# Minibinder design against NusB

The target is the transcription antitermination protein NusB from Aromatoleum aromaticum.

Target sequence: MSSKAARRRAREFALQGIYQWLLSANSMLLIEEHVSQVSGFDKADRELFISLLRGTLNNVDDLQAEFAPFIHRAVHELSPVERAILLLATHELKHNLDTPYRVIINEAIELAKSYGGTDGHRFVNGVLDKLATQLRVTEVSAGRS

Starting binder sequence: MSIEEEIERYLEYMTPELRELFEKVYAAARSNEALKSVLKNFLEYFRERGDEEEAIGHLRLLYSFVAQ

Predicted complex (target, then binder):
């Protein structure tokens, strides 16, 4: 298992790729290639990065449908960074069952603090707390703190 | 008007902090057409919204992507 730091870097690079995809007509493969060449990428968990980027970008509409009920505006009206974070975290909650939901939410909040606007992390936290009650029913019901 | 001319024109409307960070990202990206497209759409997004803190956050994300 890779280090927590290597997994955090993988999420940061995946966020970069998702953000680029949202703001351009660039293909997923071109984005993956460009992000893989960024300085410091060798410190990231490459397999996690690939799964996060491809898993998210191949499933954008389905992932957005999962979190859309918990926002009160159209998905395209979201900040591109917040939208990318929600896409990434929704993918992880849905498919990365070996990662505890609290870890996924905490990493998403840290990304929002680093790259989002004022109070974006509170918005992200609120959406993901609700989404986890649907996607991680058993884990959330266990009442873990 | 070329994308480069549009970008240079928008630089006049940025605060000094935002402009300095944008120029770093743009300088790193000028040989990369895909990233120029991202920057053009970034400018269009933030021209309408005007939220400097959010713009700086987005540029920090882009800068880590282009800093080589």
């Amino acid at each position: 298992m890779s280090s927590k730091a290597a997994r955090r870097r993988a999420r940061e690079f995946a966020l970069q790729g998702i953000y680029q995809w949202l703001l351009s007509a660039n293909s997923m493969l071109l984005i993956e290639e460009h992000v893989s060449q960024v300085s410091g990428f060798d410190k990231a968990d490459r397999e996690l990065f690939i799964s996060l980027l491809r898993g998210t970008l191949n499933n954008v509409d389905d992932l957005q449908a999962e979190f859309a009920p918990f926002i009160h505006r159209a998905v395209h009206e979201l900040s591109p960074v917040e939208r990318a974070i929600l896409l990434l975290a929704t993918h992880e909650l849905k498919h990365n069952l070996d990662t505890p939901y609290r870890v996924i939410i905490n990493e998403a909040i840290e990304l929002a603090k680093s790259y989002g606007g004022t109070d974006g992390h509170r918005f992200v936290n609120g959406v993901l707390d609700k989404l986890a009650t649907q996607l991680r029913v058993t884990e959330v019901s266990a009442g873990r703190s | 008007m070329s994308i480069e001319e549009e970008i240079e024109r928008y630089l006049e409307y940025m605060t000094p902090e935002l402009r300095e960070l944008f120029e770093k990202v743009y300088a790193a990206a000028r040989s990369n057409e895909a990233l120029k497209s991202v920057l053009k759409n970034f400018l269009e997004y933030f021209r309408e919204r005007g939220d400097e803190e959010e713009a700086i956050g987005h540029l920090r994300l882009l800068y880590s992507f282009v800093a080589q």

Nothing here is measured in the lab: all structures are predicted, and each effect is judged by a computed score for the interface.

## 1. N41->L and F65->Y

The reference, meaning the best binder so far, is initially the starting design. Its N41, in helix 3, hydrogen-bonds to the backbone of target L23, while F65, in helix 4, rests against target Q16, Q20, H34, V35 and V38.

The mutant scores below the reference and has no reliable pose. Leucine cannot make the side-chain hydrogen bond, and tyrosine's hydroxyl may fit poorly among the ring's neighbors.

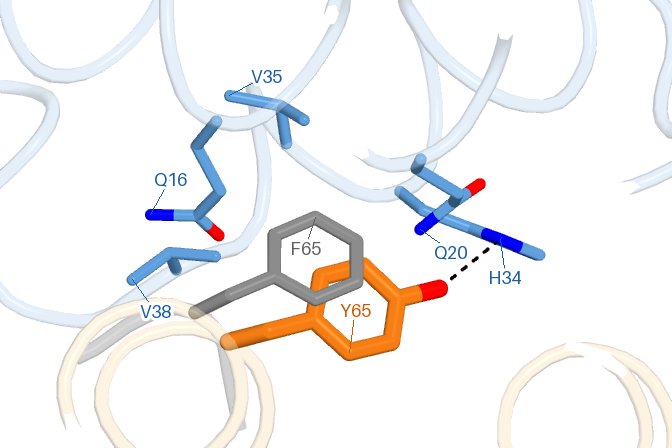
F65->Y beside target Q16, Q20, H34, V35 and V38, with the old side chain gray, the new one orange and target residues blue. Each close-up shows one of several predicted models, with close polar atoms joined by dashes; the text counts only contacts that most of the models share.

## 2. H58->L and L61->Q

Both replacements fall in helix 4. H58 hydrogen-bonds to target Y19 and S79 and touches P80 and V81; L61 nestles among target L15, Q16, Y19 and Y115.

The calculation disfavors the pair, and the binder's placement becomes uncertain. Plausibly the polarity is reversed at both sites, with a hydrogen-bonding group removed and an amide pushed into a largely nonpolar pocket.

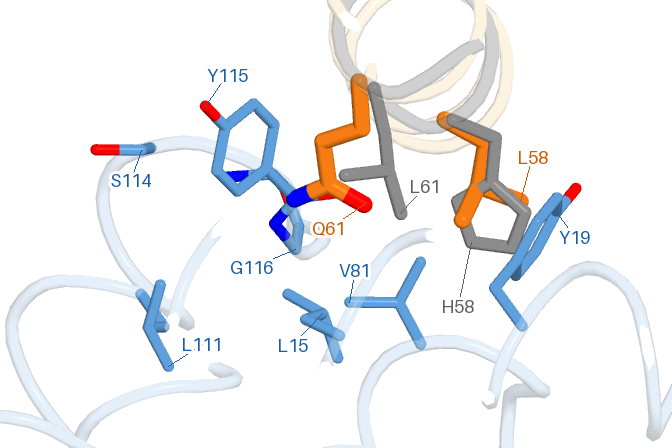
L61->Q and H58->L, overlaid on the earlier design's pose, near target L15, Y19, V81 and Y115.

## 3. E53->A, E54->G, L61->I and Q68->L

In helix 4, E53 and E54 hydrogen-bond to target T118 and S79 respectively, and L61 fills its pocket. The terminal Q68 only grazes target S39.

Predicted affinity falls sharply, and no dependable complex emerges. Two hydrogen-bonding side chains are gone, glycine tends to loosen helices, and isoleucine branches closer to the backbone than leucine; any of these could contribute.

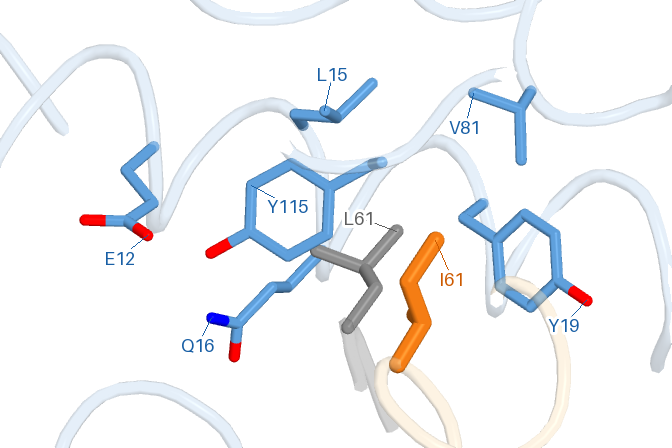
L61->I among target L15, Q16, Y19, V81 and Y115.

## 4. Y45->W and L61->M

Y45, in helix 3, lies against target P80, and L61 sits between target L15, Q16, Y19 and Y115.

This mutant is inferior by the score, with no trustworthy pose. Both positions stay hydrophobic, so the larger ring or the more flexible methionine may be a poorer match in shape.

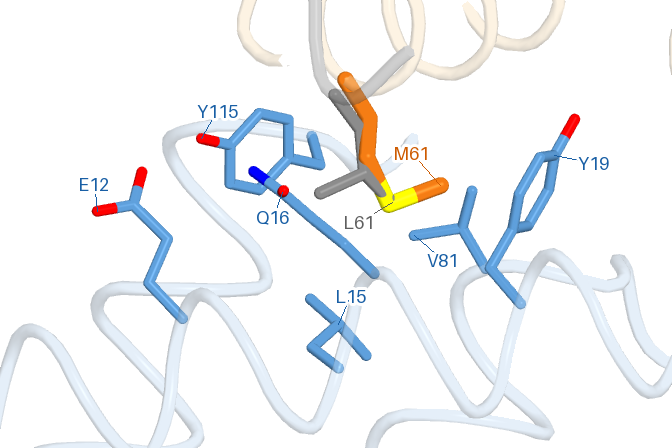
L61->M with target L15, Q16, Y19, V81 and Y115.

## 5. L61->V and F65->I

These residues lie a turn apart in helix 4 and together cover a target surface that includes Q16, Y19, H34 and Y115.

The mutant is predicted to bind far worse, and its position is unresolved. Smaller, beta-branched side chains probably leave gaps, and they also suit a helix less well.

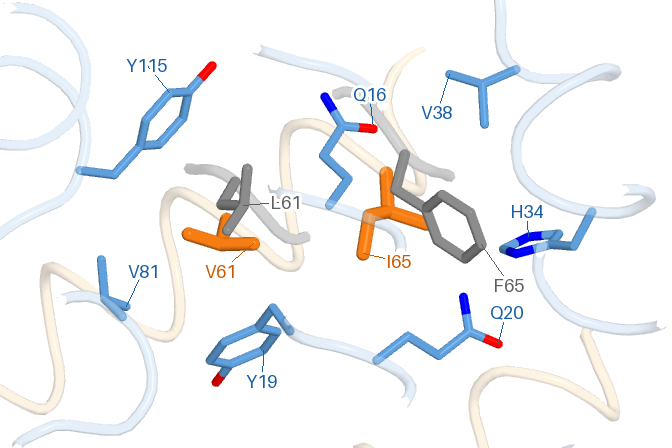
L61->V and F65->I facing target Q16, Y19, Q20, H34 and Y115.

## 6. N41->V, Y45->I, H58->L and L61->V

These replacements span helices 3 and 4. N41 bonds to the target's L23 backbone, Y45 covers its P80, H58 bonds to its Y19 and S79, and L61 occupies the pocket by its Y115.

The calculation strongly disfavors the set and settles on no clear pose. Aliphatic groups cannot supply the hydrogen bonds of N41 and H58, which may explain part of the drop.

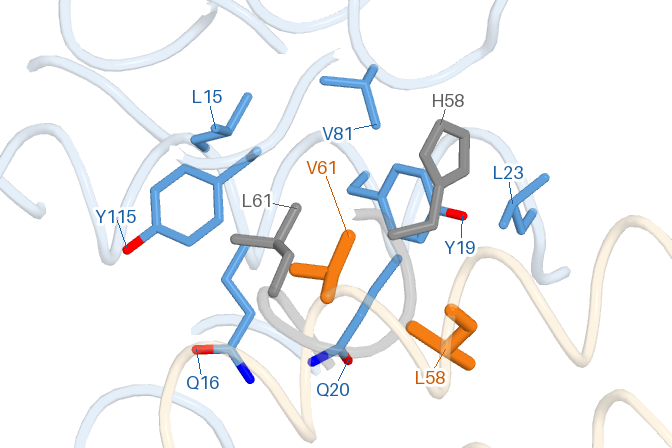
L61->V and H58->L near target L15, Q16, Y19, V81 and Y115.

## 7. S37->E and R47->K

Both sit in helix 3, where S37 brushes target L23 and S24 and R47 makes no lasting contact.

The score is essentially unchanged, so the reference stays. E37 reaches target S24 and K47 remains off the interface; the added contact at the rim seems to count for little here.

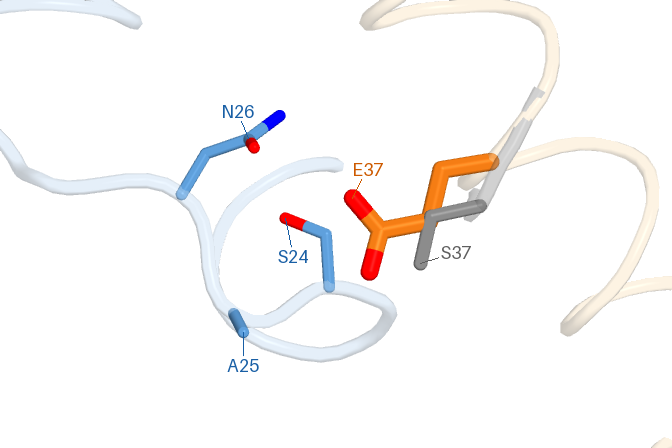
S37->E next to target S24, A25 and N26.

## 8. E12->P and H58->Q

E12, in helix 1, has no consistent contact with the target. H58 hydrogen-bonds to target Y19 and S79 and lies against P80 and V81.

Predicted affinity rises, and this mutant becomes the reference. Q58 keeps the packing and the bond to target Y19. Binder positions 58 and 54 both lose their bonds to target S79, while binder R49 gains one to the target's E77 backbone. A flexible amide may fit this site better than a ring, although P12, still away from the target, could act through the binder's fold.

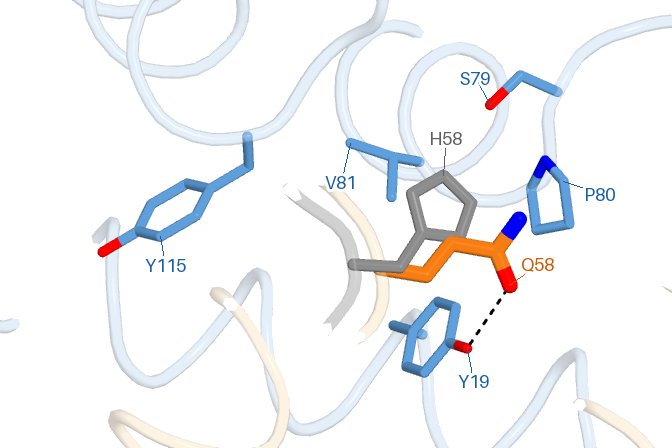
H58->Q with target Y19, S79, P80, V81 and Y115.

## 9. E53->D and E54->T

In helix 4, E53 hydrogen-bonds to T118 in a target loop, and E54 now simply leans on target S79.

The mutant is superior by the score, and both replacements are carried forward. D53 bonds to both the backbone and side chain of target T118 and packs against G117, while T54 keeps the contact with target S79. Binder N32 and L35 also pick up target H34. The shorter carboxylate may grip the loop more snugly, but its share cannot be separated from that of T54.

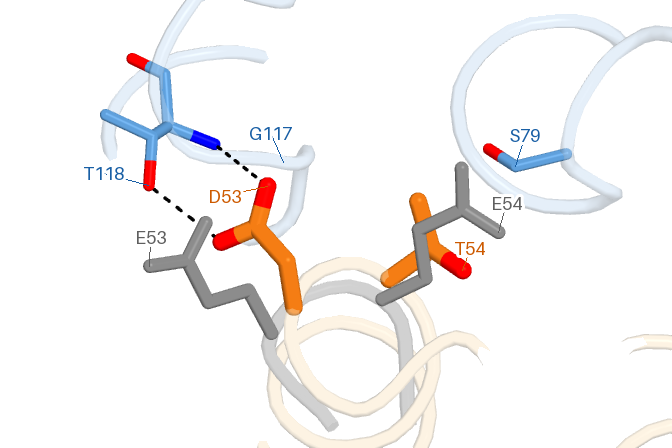
E53->D and E54->T beside target S79, G117 and T118.

## 10. N41->P, Y45->F, T54->V and Q58->M

N41 bonds to the target's L23 backbone and Q58 to its Y19. Y45 rests on target P80, and T54 on target S79.

This set scores far below the reference. P41 touches target L23 without bonding, F45 stays on P80, and V54 hardly reaches S79. M58 still packs, but bonds to target Y19 only through its own backbone. Binder S37 gains a bond to target N26, yet the lost polar side chains and a proline inside helix 3 probably outweigh it.

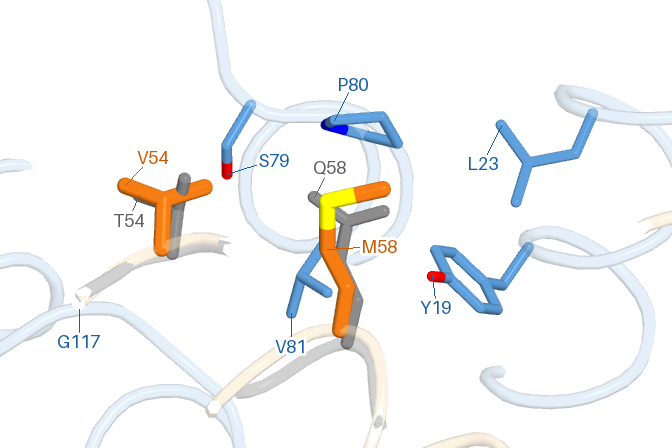
Q58->M and T54->V near target Y19, S79, P80 and V81.

## 11. L35->E, D53->A, L62->F and F65->S

L35, in helix 3, touches target H34. In helix 4, D53 holds target T118, L62 meets target Y19, and F65 covers target Q16, H34, V35 and V38.

The mutant is predicted to bind worse. E35 takes over from binder N32 in bonding to target H34, F62 extends to target Q20, and S65 bonds to that same residue. However, A53 scarcely meets the loop and serine covers much less than phenylalanine, losses the new contacts apparently cannot offset.

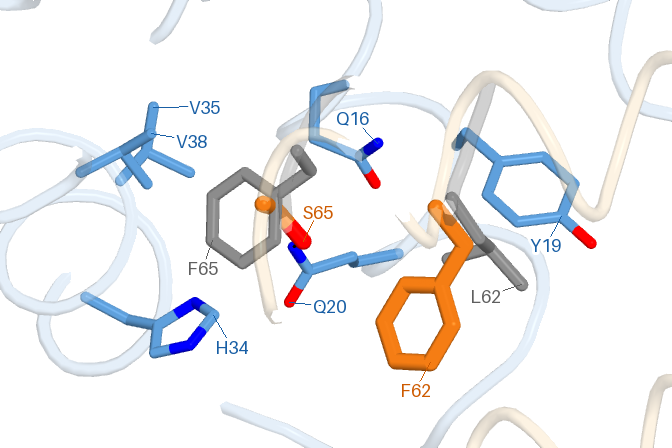
F65->S and L62->F facing target Q16, Y19, Q20, H34 and V38.

## 12. N32->Y, S37->T, F42->E and R49->L

Loop residue N32 hydrogen-bonds to target H34. The others make only glancing contact: S37 with target L23 and S24, F42 with target Y19 and L23, and loop residue R49 with target H76 and E77.

The mutant is far inferior by the score and lacks a credible pose. The bond from N32 may matter, or a charge in place of F42 may disturb the binder's own packing.

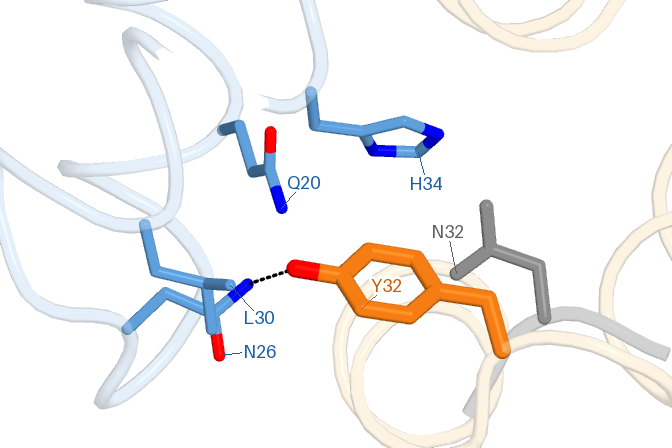
N32->Y near target Q20, N26, L30 and H34.

## 13. F42->H and R49->K

F42, in helix 3, skims target Y19 and L23, and R49 skims target H76 and E77.

Predicted affinity drops steeply, and the docking becomes uncertain. Such light contacts do not explain this. F42 may support the fold, or arginine may offer hydrogen bonds that lysine cannot reproduce despite its matching charge.

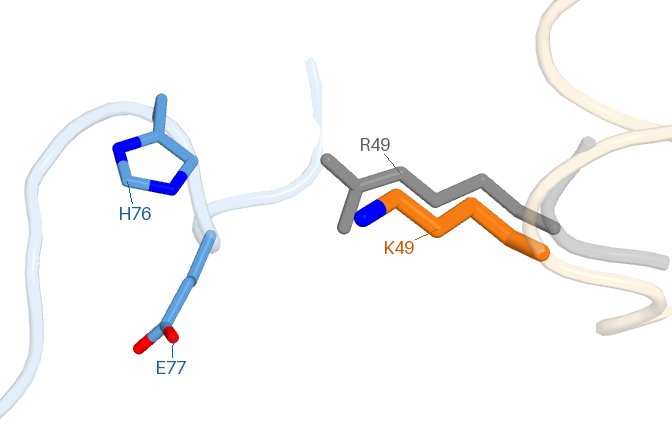
R49->K beside target H76 and E77.

## 14. R49->L and D53->F

R49 lies loosely by target H76 and E77, whereas D53 bonds to the backbone and side chain of target T118.

The calculation heavily disfavors this pair, with no well-defined complex. Phenylalanine cannot make aspartate's bonds, and leucine removes a positive charge near target E77; either could be responsible.

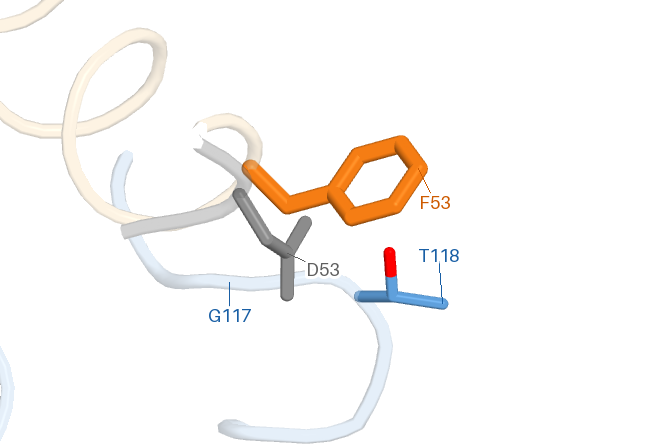
D53->F against target G117 and T118.

## 15. L35->F, S37->E, V38->I and L62->M

In helix 3, L35 touches target H34, S37 grazes target L23 and S24, and V38 meets target Q20. L62, in helix 4, rests on target Y19.

The mutant scores above the reference and replaces it. E37 packs on target S24 and bonds to the A25 backbone, I38 spans target Q20 and L23, M62 stays on target Y19, and F35 makes only faint contact. Binder Q68 gains a bond to target S39, and F65 trades target V38 for Y19, while N32 loses its bond. Fuller packing may account for the gain. S37->E made no difference in mutant 7, so it probably does not act alone.

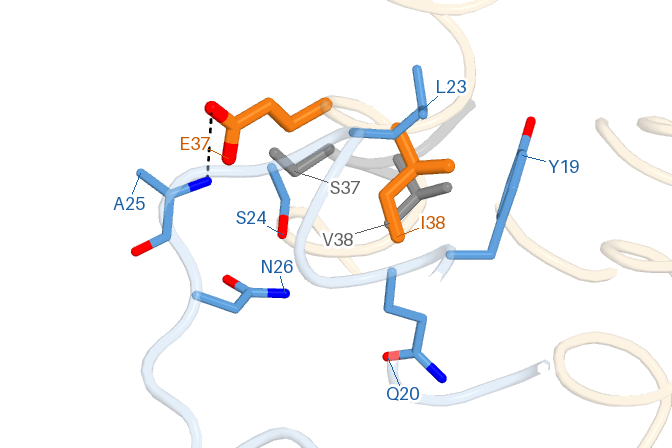
V38->I and S37->E along target Q20, L23, S24 and A25.

## 16. L21->K and E48->R

Neither L21, in helix 2, nor E48, in helix 3, makes persistent contact with the target.

The mutant scores level with the reference, which is retained. Both new side chains stay off the interface, probably explaining the tolerance. Binder Q68 loses its bond to target S39 at no evident cost.

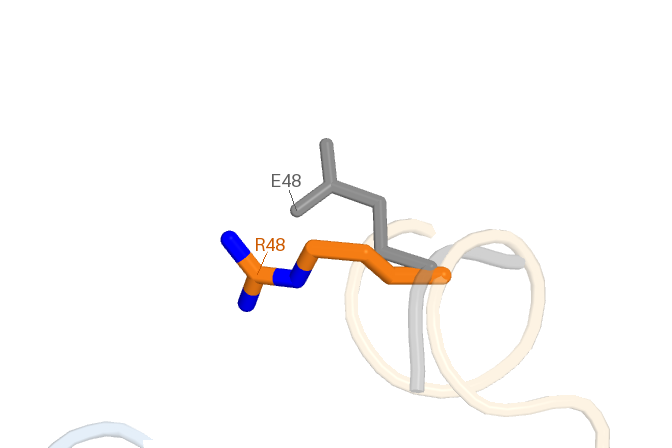
E48->R, with no target residue close enough to be drawn.

## 17. F42->V, T54->Y, M62->Y and Q68->I

F42 lightly touches target Y19 and L23, T54 rests on target S79, and M62 on target Y19. Q68 meets target V38 and bonds to S39.

This mutant is predicted to bind much worse and cannot be placed reliably. The two tyrosines may crowd the interface, while valine at 42 could leave a hollow in the binder.

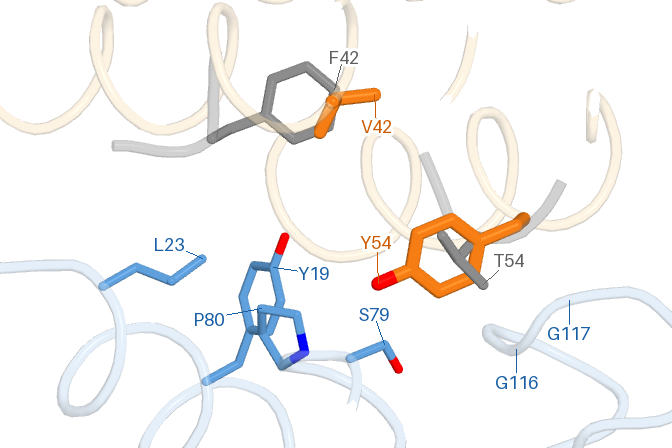
T54->Y and F42->V near target Y19, L23, S79 and P80.

## 18. Q58->L and S64->A

These helix 4 residues each make a hydrogen bond, Q58 to target Y19 and S64 to target Q16.

The pair scores far below the reference, and the pose is doubtful. Neither new side chain can hydrogen-bond, the likeliest explanation and one consistent with the earlier leucine and methionine mutants at 58.

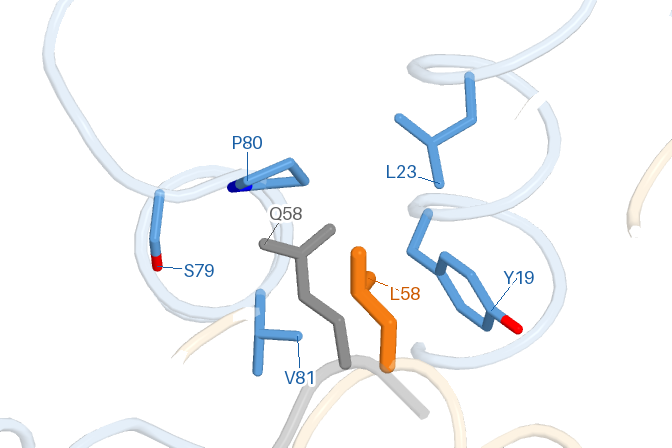
Q58->L among target Y19, L23, S79, P80 and V81.

## 19. R49->P and L61->F

In this reference, R49 bonds to the target's H76 backbone and packs against its E77. L61 remains among target L15, Q16, Y19 and Y115.

Predicted affinity falls a long way. P49 loses touch with the target. F61 keeps leucine's neighbors and adds target V81, but binder S64 no longer bonds to target Q16. The larger ring may nudge helix 4 out of place, compounding the loss of arginine.

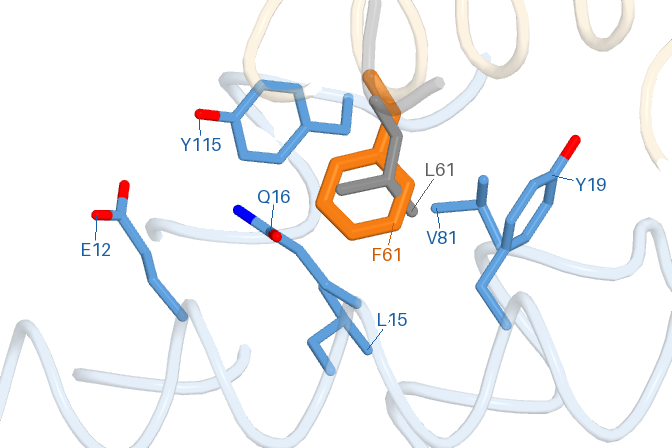
L61->F with target L15, Q16, Y19, V81 and Y115.

## Final design and what the predictions favor

The best design is mutant 15, which carries E12->P, L35->F, S37->E, V38->I, E53->D, E54->T, H58->Q and L62->M. It scores far above the starting binder, and its interface is predicted with confidence.

Final binder sequence: MSIEEEIERYLPYMTPELRELFEKVYAAARSNEAFKEILKNFLEYFRERGDEDTAIGQLRLMYSFVAQ

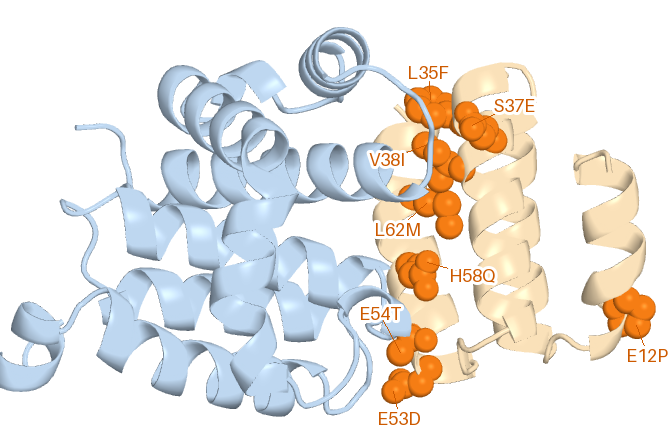
The whole final complex, with the target pale blue, the binder pale orange and side chains that differ from the start as orange spheres.

The predictions favor a hydrophobic center on helix 4: leucine at 61 in the pocket formed by target L15, Q16, Y19 and Y115, and phenylalanine at 65 over target Q16, Y19 and Q20. Binder M62 adds packing on target Y19, I38 on target L23, and Y45 on target P80.

Around this center, they favor polar side chains with specific partners: glutamine at 58 for target Y19, aspartate at 53 for target T118, asparagine at 41 for the target's L23 backbone, serine at 64 for target Q16, and arginine at 49 for target H76 and E77. A compact threonine at 54 suits target S79.

The calculation disfavors making those polar sites nonpolar, reshaping L61 or F65, and replacing R49 or the lightly contacting F42. Positions away from the interface, such as 21, 47 and 48, appear tolerant. Every mutant combines replacements, so each preference for a single position remains an inference.